A binder for this site on the DNA polymerase sliding clamp from Thermoprotei had to handle two kinds of chemistry side by side. A helix presented greasy methionine and leucine side chains, which suit nonpolar partners, while arginines and the neighboring strands brought charges and backbone groups that are costly to bury without a polar partner.

Target sequence: MTVKCEAYLVEEALQSIKNALLKYLQASCKRVLAMVRLTGQRRVRIDFYGLYNYYEGTESFPRFIDAYSYAVQCTSLDTVSQVLGGVVSEGGESGYQLVLSIERFEDVCREVSIQSEEQS

Starting minibinder, 83 residues: MITSEEFLKQLRLFLGEENPLVKEAEEVFKKLSSGEIEKEIEKMRKEFEKKPFGGIEQYYKILIKLIKKYLSILKAKVEKKNQ

This is the structural model for those sequences.
């Protein structure tokens, strides 16, 4: 099956999945950091199931996985990973997870906290 | 390695200050030496490293189970000292 790649749809797909991640982080950063520090983990692993609850569907991409699959097919796994700020790999209950170093996760959480404060 | 004080700080952030497990940990940690506590915390951390790979939600459930397990071990040490 051949997917028709359109620039505006690629941008929509990438923005949609990035927004889901940002909403997840806004809600979860402090608790996730605490958990990672309690366990001494050097990496943070986010199952895509965690992102699904924060995904706002679009007409073109009703589900997170629809947008994700389109973006990967029309660009690359490396491009999508870079947009999400980590590495997408196999794993977890959904079959996919985003992996970040704790250092990068801390930086992203700091940035998200600043953005949250500006909006409120 | 994490200190007992830092562990409590992160536990409060993880579960909330009013969580019954946090309250229990605070009481138990008062009755034991830092060395005893930190030794058990490091065992918990090593056991967590051995758990199956999963996402944050699965790690959350596993971590709560391990915290309960190791608090029970520490409580038993407190009981032994009271005898």
């Amino acid at each position: 099956m051949t997917v028709k790649c359109e620039a505006y749809l690629v941008e929509e797909a990438l923005q949609s999945i990035k927004n889901a991640l940002l909403k997840y982080l806004q809600a979860s950063c402090k608790r996730v950091l605490a958990m990672v520090r309690l366990t001494g983990q050097r990496r943070v692993r986010i199952d895509f199931y965690g992102l699904y609850n924060y995904y706002e569907g679009t007409e073109s991409f009703p589900r997170f996985i629809d947008a994700y699959s389109y973006a990967v097919q029309c660009t690359s796994l490396d491009t999508v990973s870079q947009v999400l700020g980590g590495v997408v790999s196999e794993g977890g209950e959904s079959g996919y997870q985003l992996v970040l170093s704790i250092e990068r996760f801390e930086d992203v959480c700091r940035e998200v906290s600043i953005q949250s404060e500006e909006q409120s | 390695m994490i200190t007992s004080e830092e562990f409590l700080k992160q536990l409060r952030l993880f579960l909330g200050e009013e969580n019954p497990l946090v309250k229990e940990a605070e009481e138990v940690f008062k009755k034991l030496s830092s060395g005893e506590i930190e030794k058990e915390i490091e065992k918990m951390r090593k056991e967590f490293e051995k758990k199956p790979f999963g996402g944050i939600e699965q790690y959350y459930k596993i971590l709560i189970k391990l915290i309960k397990k190791y608090l029970s071990i520490l409580k038993a040490k407190v009981e032994k000292k009271n005898q």

All structures and binding outcomes here were computed, and none was measured.

Initially, the binder's first helix lay against target M35 and L38, and its third helix met the turn around target T39. In its fourth helix, I56 made a backbone hydrogen bond with the target strand at R45. Each candidate was built on and compared with the reference, meaning the best design up to that point.

## Candidate 1: positions 45 and 60

In terms of predicted binding, R to L at position 45 with Y to L at position 60 made the binder far inferior to the reference. No reliable complex emerged. Binder R45 had hydrogen-bonded to the backbone of target R37 and L38, which a leucine side chain cannot do, whereas Y60 had only grazed target R31 and M35. The lost arginine was the likelier cause.

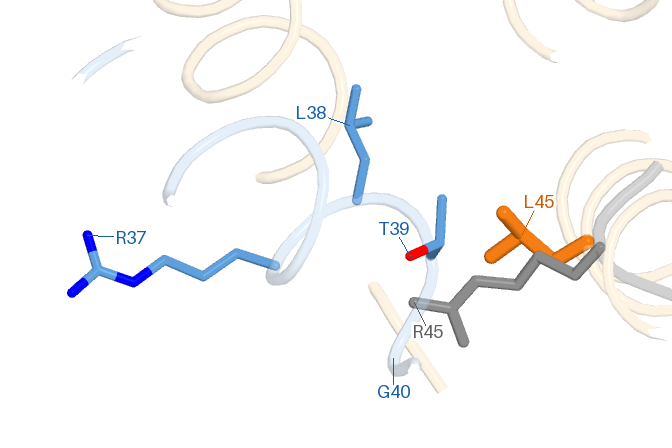
R to L at position 45 near target R37, L38, T39 and G40, with the old side chain gray, the new one orange and target residues blue. Dashes in these pictures mark polar contacts in a single prediction; the text counts only contacts that most of the models share.

## Candidate 2: positions 2 and 7

On a quick pass, I to Q at position 2 with F to W at position 7 seemed to hurt predicted binding. Position 2 remained peripheral. W7 kept the phenylalanine's contact with target L38 and added a hydrogen bond to its backbone, but the binder shifted. Binder R45 lost its bond to target R37, and I56 left target V32, perhaps the price of fitting a larger ring.

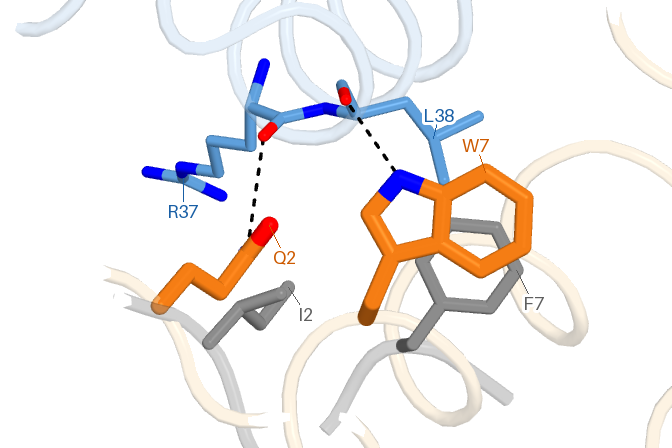
F to W at position 7 and I to Q at position 2, with target R37 and L38.

## Candidate 3: positions 7 and 11

Modeling suggested that, with F to L at position 7 and L to I at position 11, the binder lost much of its affinity. Both original residues had rested on target L38, and the variant found no dependable placement. Reshaping two parts of that leucine's cover at once may have been too disruptive.

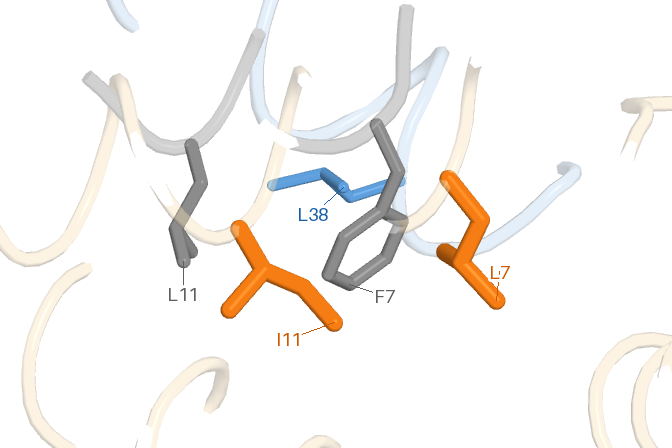
F to L at position 7 and L to I at position 11, beside target L38.

## Candidate 4: positions 11 and 45

With L to M at position 11 and R to L at position 45, predicted binding strength was far lower than for the reference. The complex was too uncertain to show whether M11 still covered target L38. Removing binder R45 had now given this result with two different partner mutations, strengthening the inference that its hydrogen bonds anchored the binder.

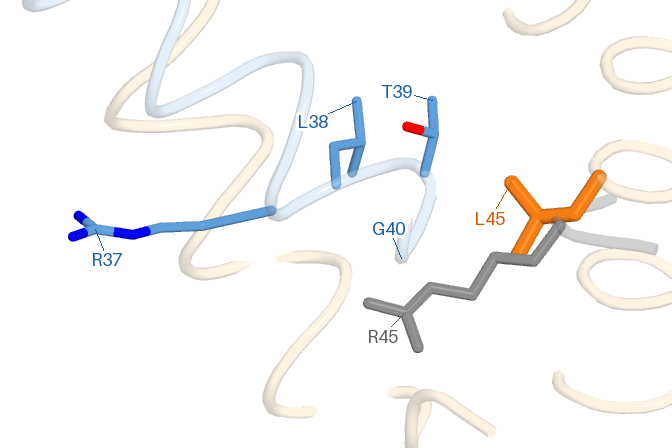
R to L at position 45, with target R37, L38, T39 and G40.

## Candidate 5: positions 7 and 60

I'd call F to Y at position 7 with Y to Q at position 60 a predicted winner for binding. Y7 preserved the aromatic contact with target L38. Where Y60 had hardly reached the target, Q60 lay against M35 and hydrogen-bonded to R31, plausibly suiting a spot where greasy and charged groups met. Either mutation could have helped, and both were carried into the new reference.

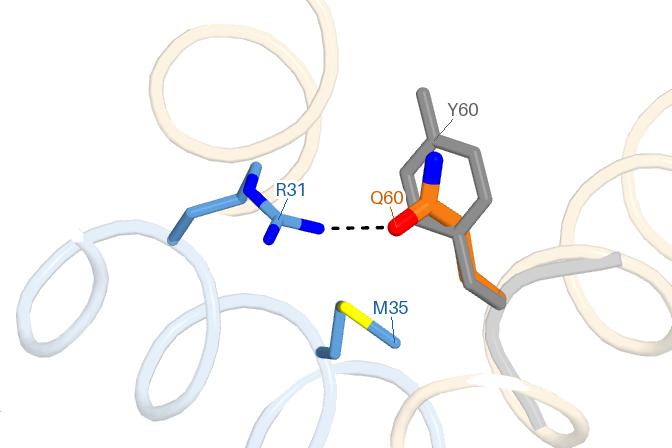
Y to Q at position 60, beside target R31 and M35.

## Candidate 6: positions 53 and 59

With F to E at position 53 and Y to R at position 59, the modeled affinity was seemingly higher than the reference's. F53 had been only brushing target G92 and Q97, whereas the negatively charged E53 formed salt bridges with target R43 and R45. R59 settled against target M35, which the tyrosine had merely skimmed. Binder I56 also reached target V44, although Q60 lost its hydrogen bond to R31. This pair was carried forward too.

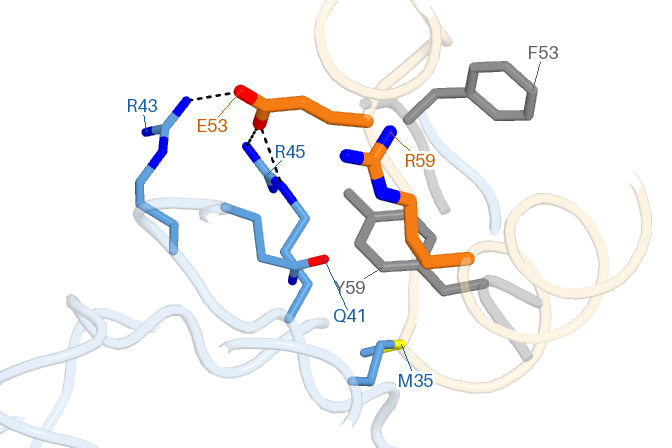
F to E at position 53 and Y to R at position 59, with target M35, Q41, R43 and R45.

## Candidate 7: positions 55 and 56

For predicted binding, G to N at position 55 with I to Y at position 56 left the binder far inferior to the reference. I56 had nestled among target Y24, V32 and V44 while its backbone bonded to target R45. Y56 contacted V32 and M35 instead, without that bond, and binder E53 lost its salt bridge to target R43. N55 gained a hydrogen bond to target E93, but the ring at 56 probably fitted poorly where a compact side chain had sat.

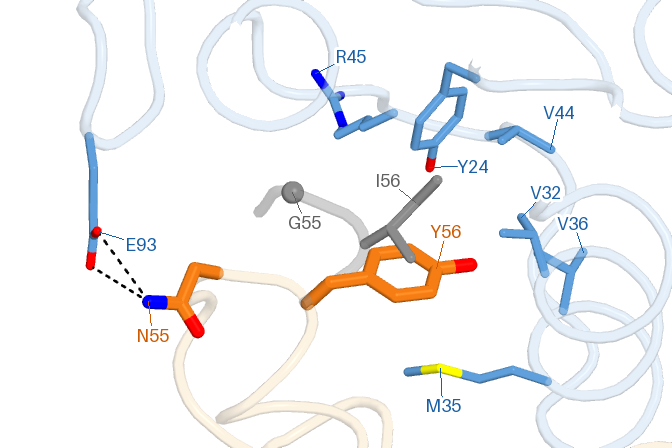
I to Y at position 56 and G to N at position 55, with target Y24, V32, M35, V44, R45 and E93.

## Candidate 8: positions 10 and 48

At first look, Q to A at position 10 with F to M at position 48 seemed to help computed binding. A10 touched target R37 and L38, as the glutamine had. M48 kept the phenylalanine's contact with target T39 but left Q41, which now hydrogen-bonded to binder R59. The flexible methionine may have made room for that bond, though neither mutation was tested alone. This became the reference.

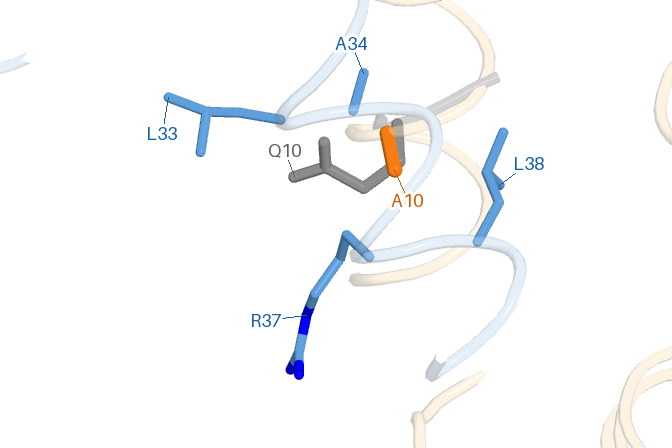
Q to A at position 10, with target L33, A34, R37 and L38.

## Candidate 9: positions 55 and 60

Modeling suggested that, upon G to K at position 55 and Q to M at position 60, the binder lost affinity. K55 reached target D47, which glycine had scarcely touched, and M60 extended the contact with target M35 to R31 and V32. However, binder I56 lost target Y24, V44 and its backbone bond to R45. The added contacts apparently did not repay that loss.

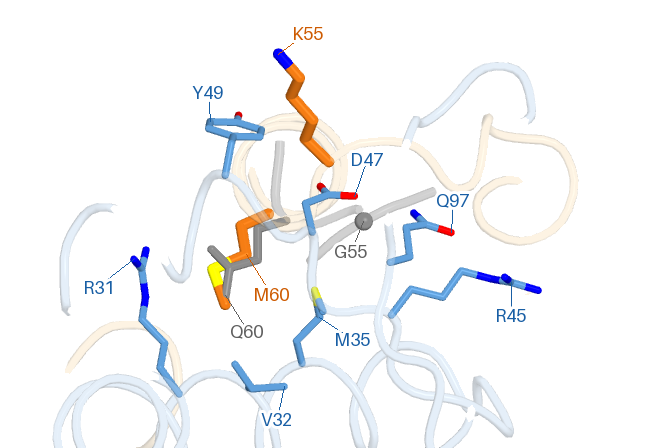
Q to M at position 60 and G to K at position 55, with target R31, V32, M35, R45 and D47.

## Candidate 10: positions 10 and 11

Predicted binding strength with A to G at position 10 and L to I at position 11 seemed level with the reference. G10 gave up most of alanine's contact with target R37 and L38, while I11 took over leucine's place against L38. Isoleucine was tolerated here, which hinted that candidate 3 had suffered more from losing the ring at position 7.

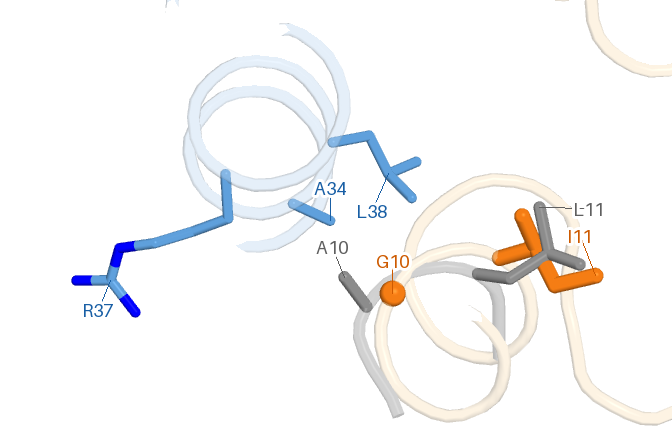
A to G at position 10 and L to I at position 11, with target A34, R37 and L38.

## Candidate 11: positions 10 and 55

I'd call A to W at position 10 with G to T at position 55 neutral for predicted binding. W10 added target A34 to alanine's contacts, and T55 leaned on target D47. Meanwhile, binder L11 left target L38 and F14 lost its contacts with target R31, so gains and losses may have canceled.

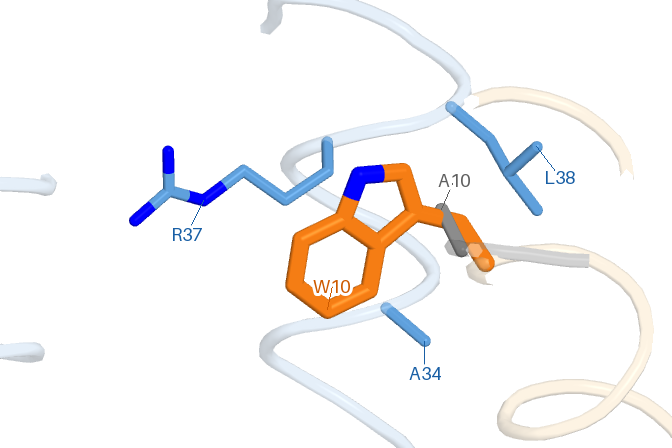
A to W at position 10, with target A34, R37 and L38.

## Candidate 12: positions 6 and 13

With E to L at position 6 and L to Q at position 13, computed affinity was seemingly the same as the reference's. The salt bridge from E6 to target R37 vanished, and L6 found no lasting partner. Q13 left target K30, where leucine had rested, and only brushed A34 and R37. Both original contacts were probably minor, as those at a watery rim often are.

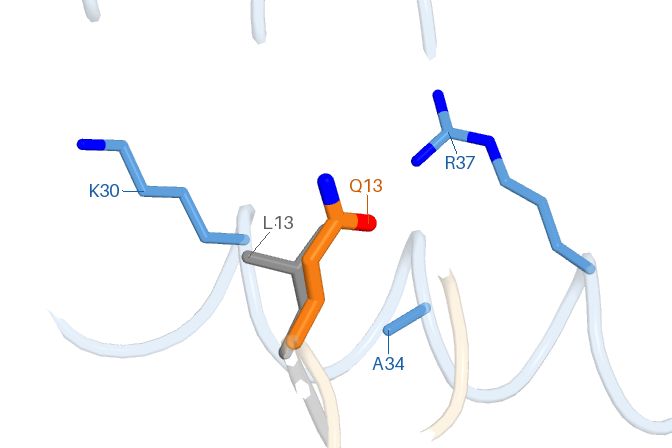
L to Q at position 13, with target K30, A34 and R37.

## Candidate 13: positions 7 and 55

In terms of predicted binding, Y to V at position 7 with G to W at position 55 made the binder inferior to the reference. The short valine nearly lost the tyrosine's contact with target L38. W55 spread over target R45, D47, G92 and E93, but that largely charged surface was presumably a poor exchange for a well-covered leucine.

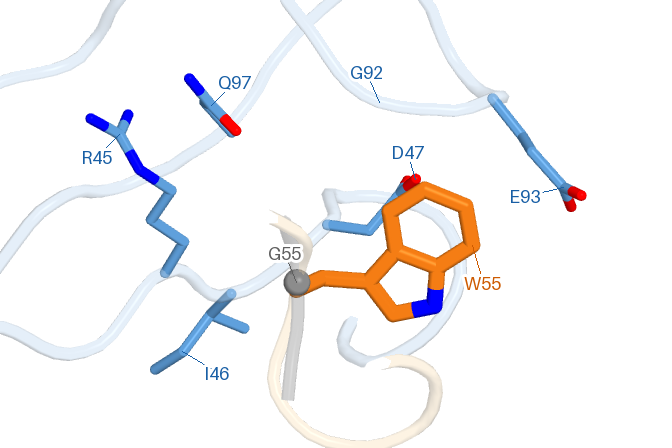
G to W at position 55, with target R45, I46, D47, G92, E93 and Q97.

## Candidate 14: positions 55 and 64

A quick reading of G to M at position 55 with I to V at position 64 was that they hurt modeled binding. M55 lay across target R45, I46, D47 and Q97, covering far more than glycine had, while V64 lost only a faint touch on target R31. Those contacts did not explain the decline. Covering polar groups with methionine, or altering the binder's own packing, might have contributed.

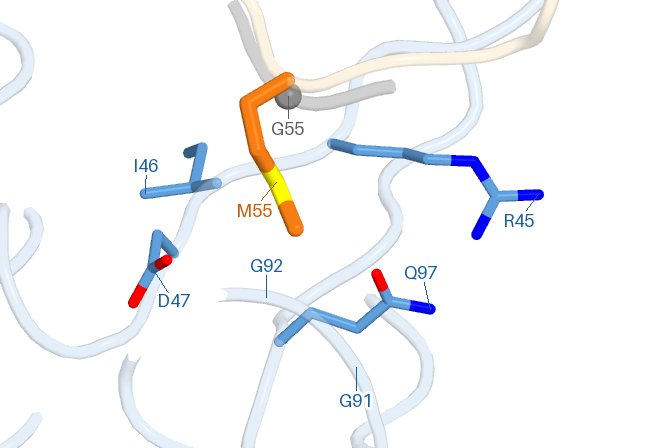
G to M at position 55, with target R45, I46, D47 and Q97.

## Candidate 15: positions 10 and 21

Modeling suggested that, after A to Y at position 10 and L to I at position 21, the binder retained its affinity. Position 21 stayed off the interface. Y10 met target R37 and L38 just as alanine had, while binder L11 lost its contact with L38. As with tryptophan, a ring here appeared to displace a neighbor for no net benefit.

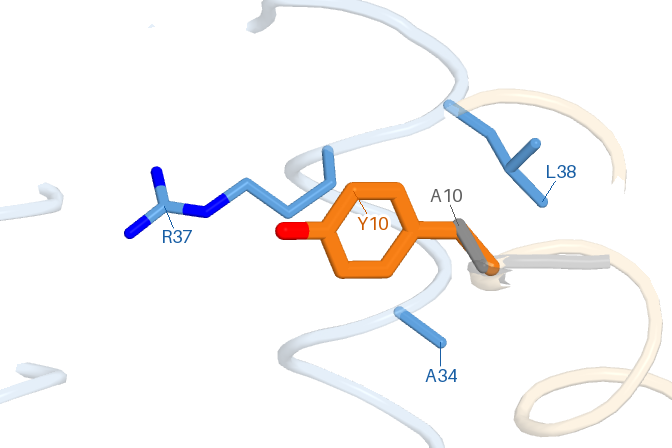
A to Y at position 10, with target A34, R37 and L38.

## Candidate 16: positions 11 and 53

For L to F at position 11 with E to Q at position 53, predicted binding strength seemed level with the reference. F11 kept the contact with target L38, although binder Y7 lost it. Q53 traded both salt bridges for a backbone hydrogen bond with target R45, and binder F14 and R45 each lost a hydrogen bond. The contacts left the even result unexplained, but it cautioned against crediting candidate 6's gain to charge alone.

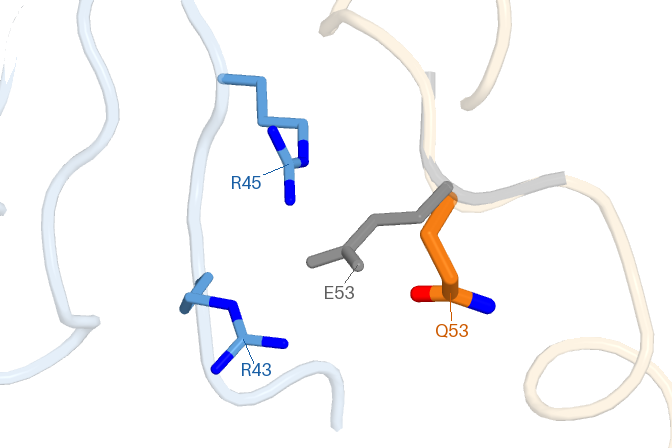
E to Q at position 53, with target R43 and R45.

## Candidate 17: positions 54 and 63

I'd call G to E at position 54 with L to M at position 63 a heavy loser for predicted binding. E54 skimmed target R45 and Q97 as glycine had, and M63 kept leucine's contacts with target M35, L38 and T39. Binder Q60 left M35, while I56 and R59 gained contacts. None of this accounted for so large a drop. The loop may have needed glycine's backbone freedom, or methionine may have fitted less snugly.

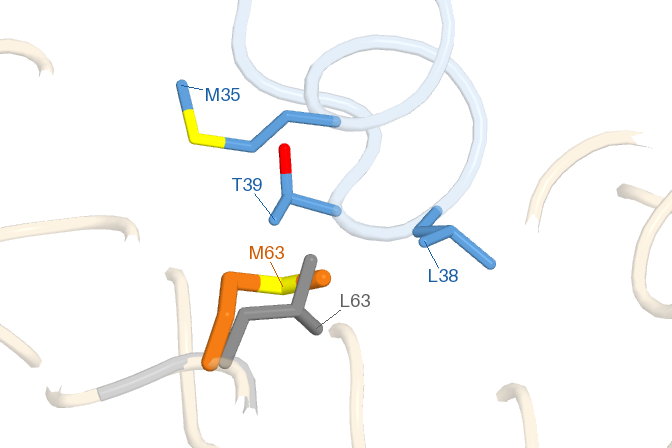
L to M at position 63, with target M35, L38 and T39.

## What the target wanted

The best design was candidate 8, with a confidently modeled interface and far better predicted binding than the start. It carried Y7, A10, M48, E53, R59 and Q60.

Final sequence: MITSEEYLKALRLFLGEENPLVKEAEEVFKKLSSGEIEKEIEKMRKEMEKKPEGGIEQRQKILIKLIKKYLSILKAKVEKKNQ

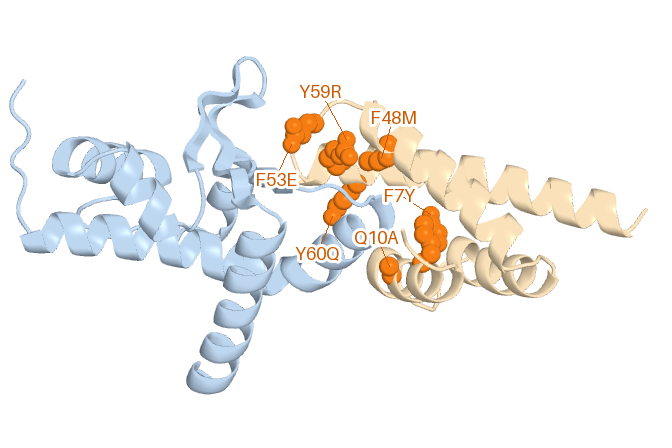
The whole final complex, with the target pale blue, the binder pale orange and side chains that differ from the start as orange spheres.

The predictions favored a nonpolar cover over target M35 and L38, supplied by a phenylalanine or tyrosine ring at binder position 7, a hydrophobic residue at 11, F14 and L63. They also favored two anchors to the target's backbone: arginine at binder position 45, bonding to R37 and L38, and isoleucine at 56, tucked among Y24, V32 and V44 with its own backbone bonded to target R45.

Around that core, the favored design had a flexible M48 on target T39, and R59 and Q60, whose polar tips and aliphatic stems suited the border of target M35. Position 53 took glutamate or glutamine beside the target's arginines, while positions 6, 10 and 13 were forgiving.

Since mutations came in pairs, the warnings remained inferences. The predictions argued against replacing binder R45 with leucine, putting tryptophan or a small aliphatic residue at 7, placing a ring at 56, or changing G54 and L63 together. Glycine was the safest choice at 55, where threonine was tolerated but every larger side chain appeared in a design predicted to bind less well, despite making more contact there.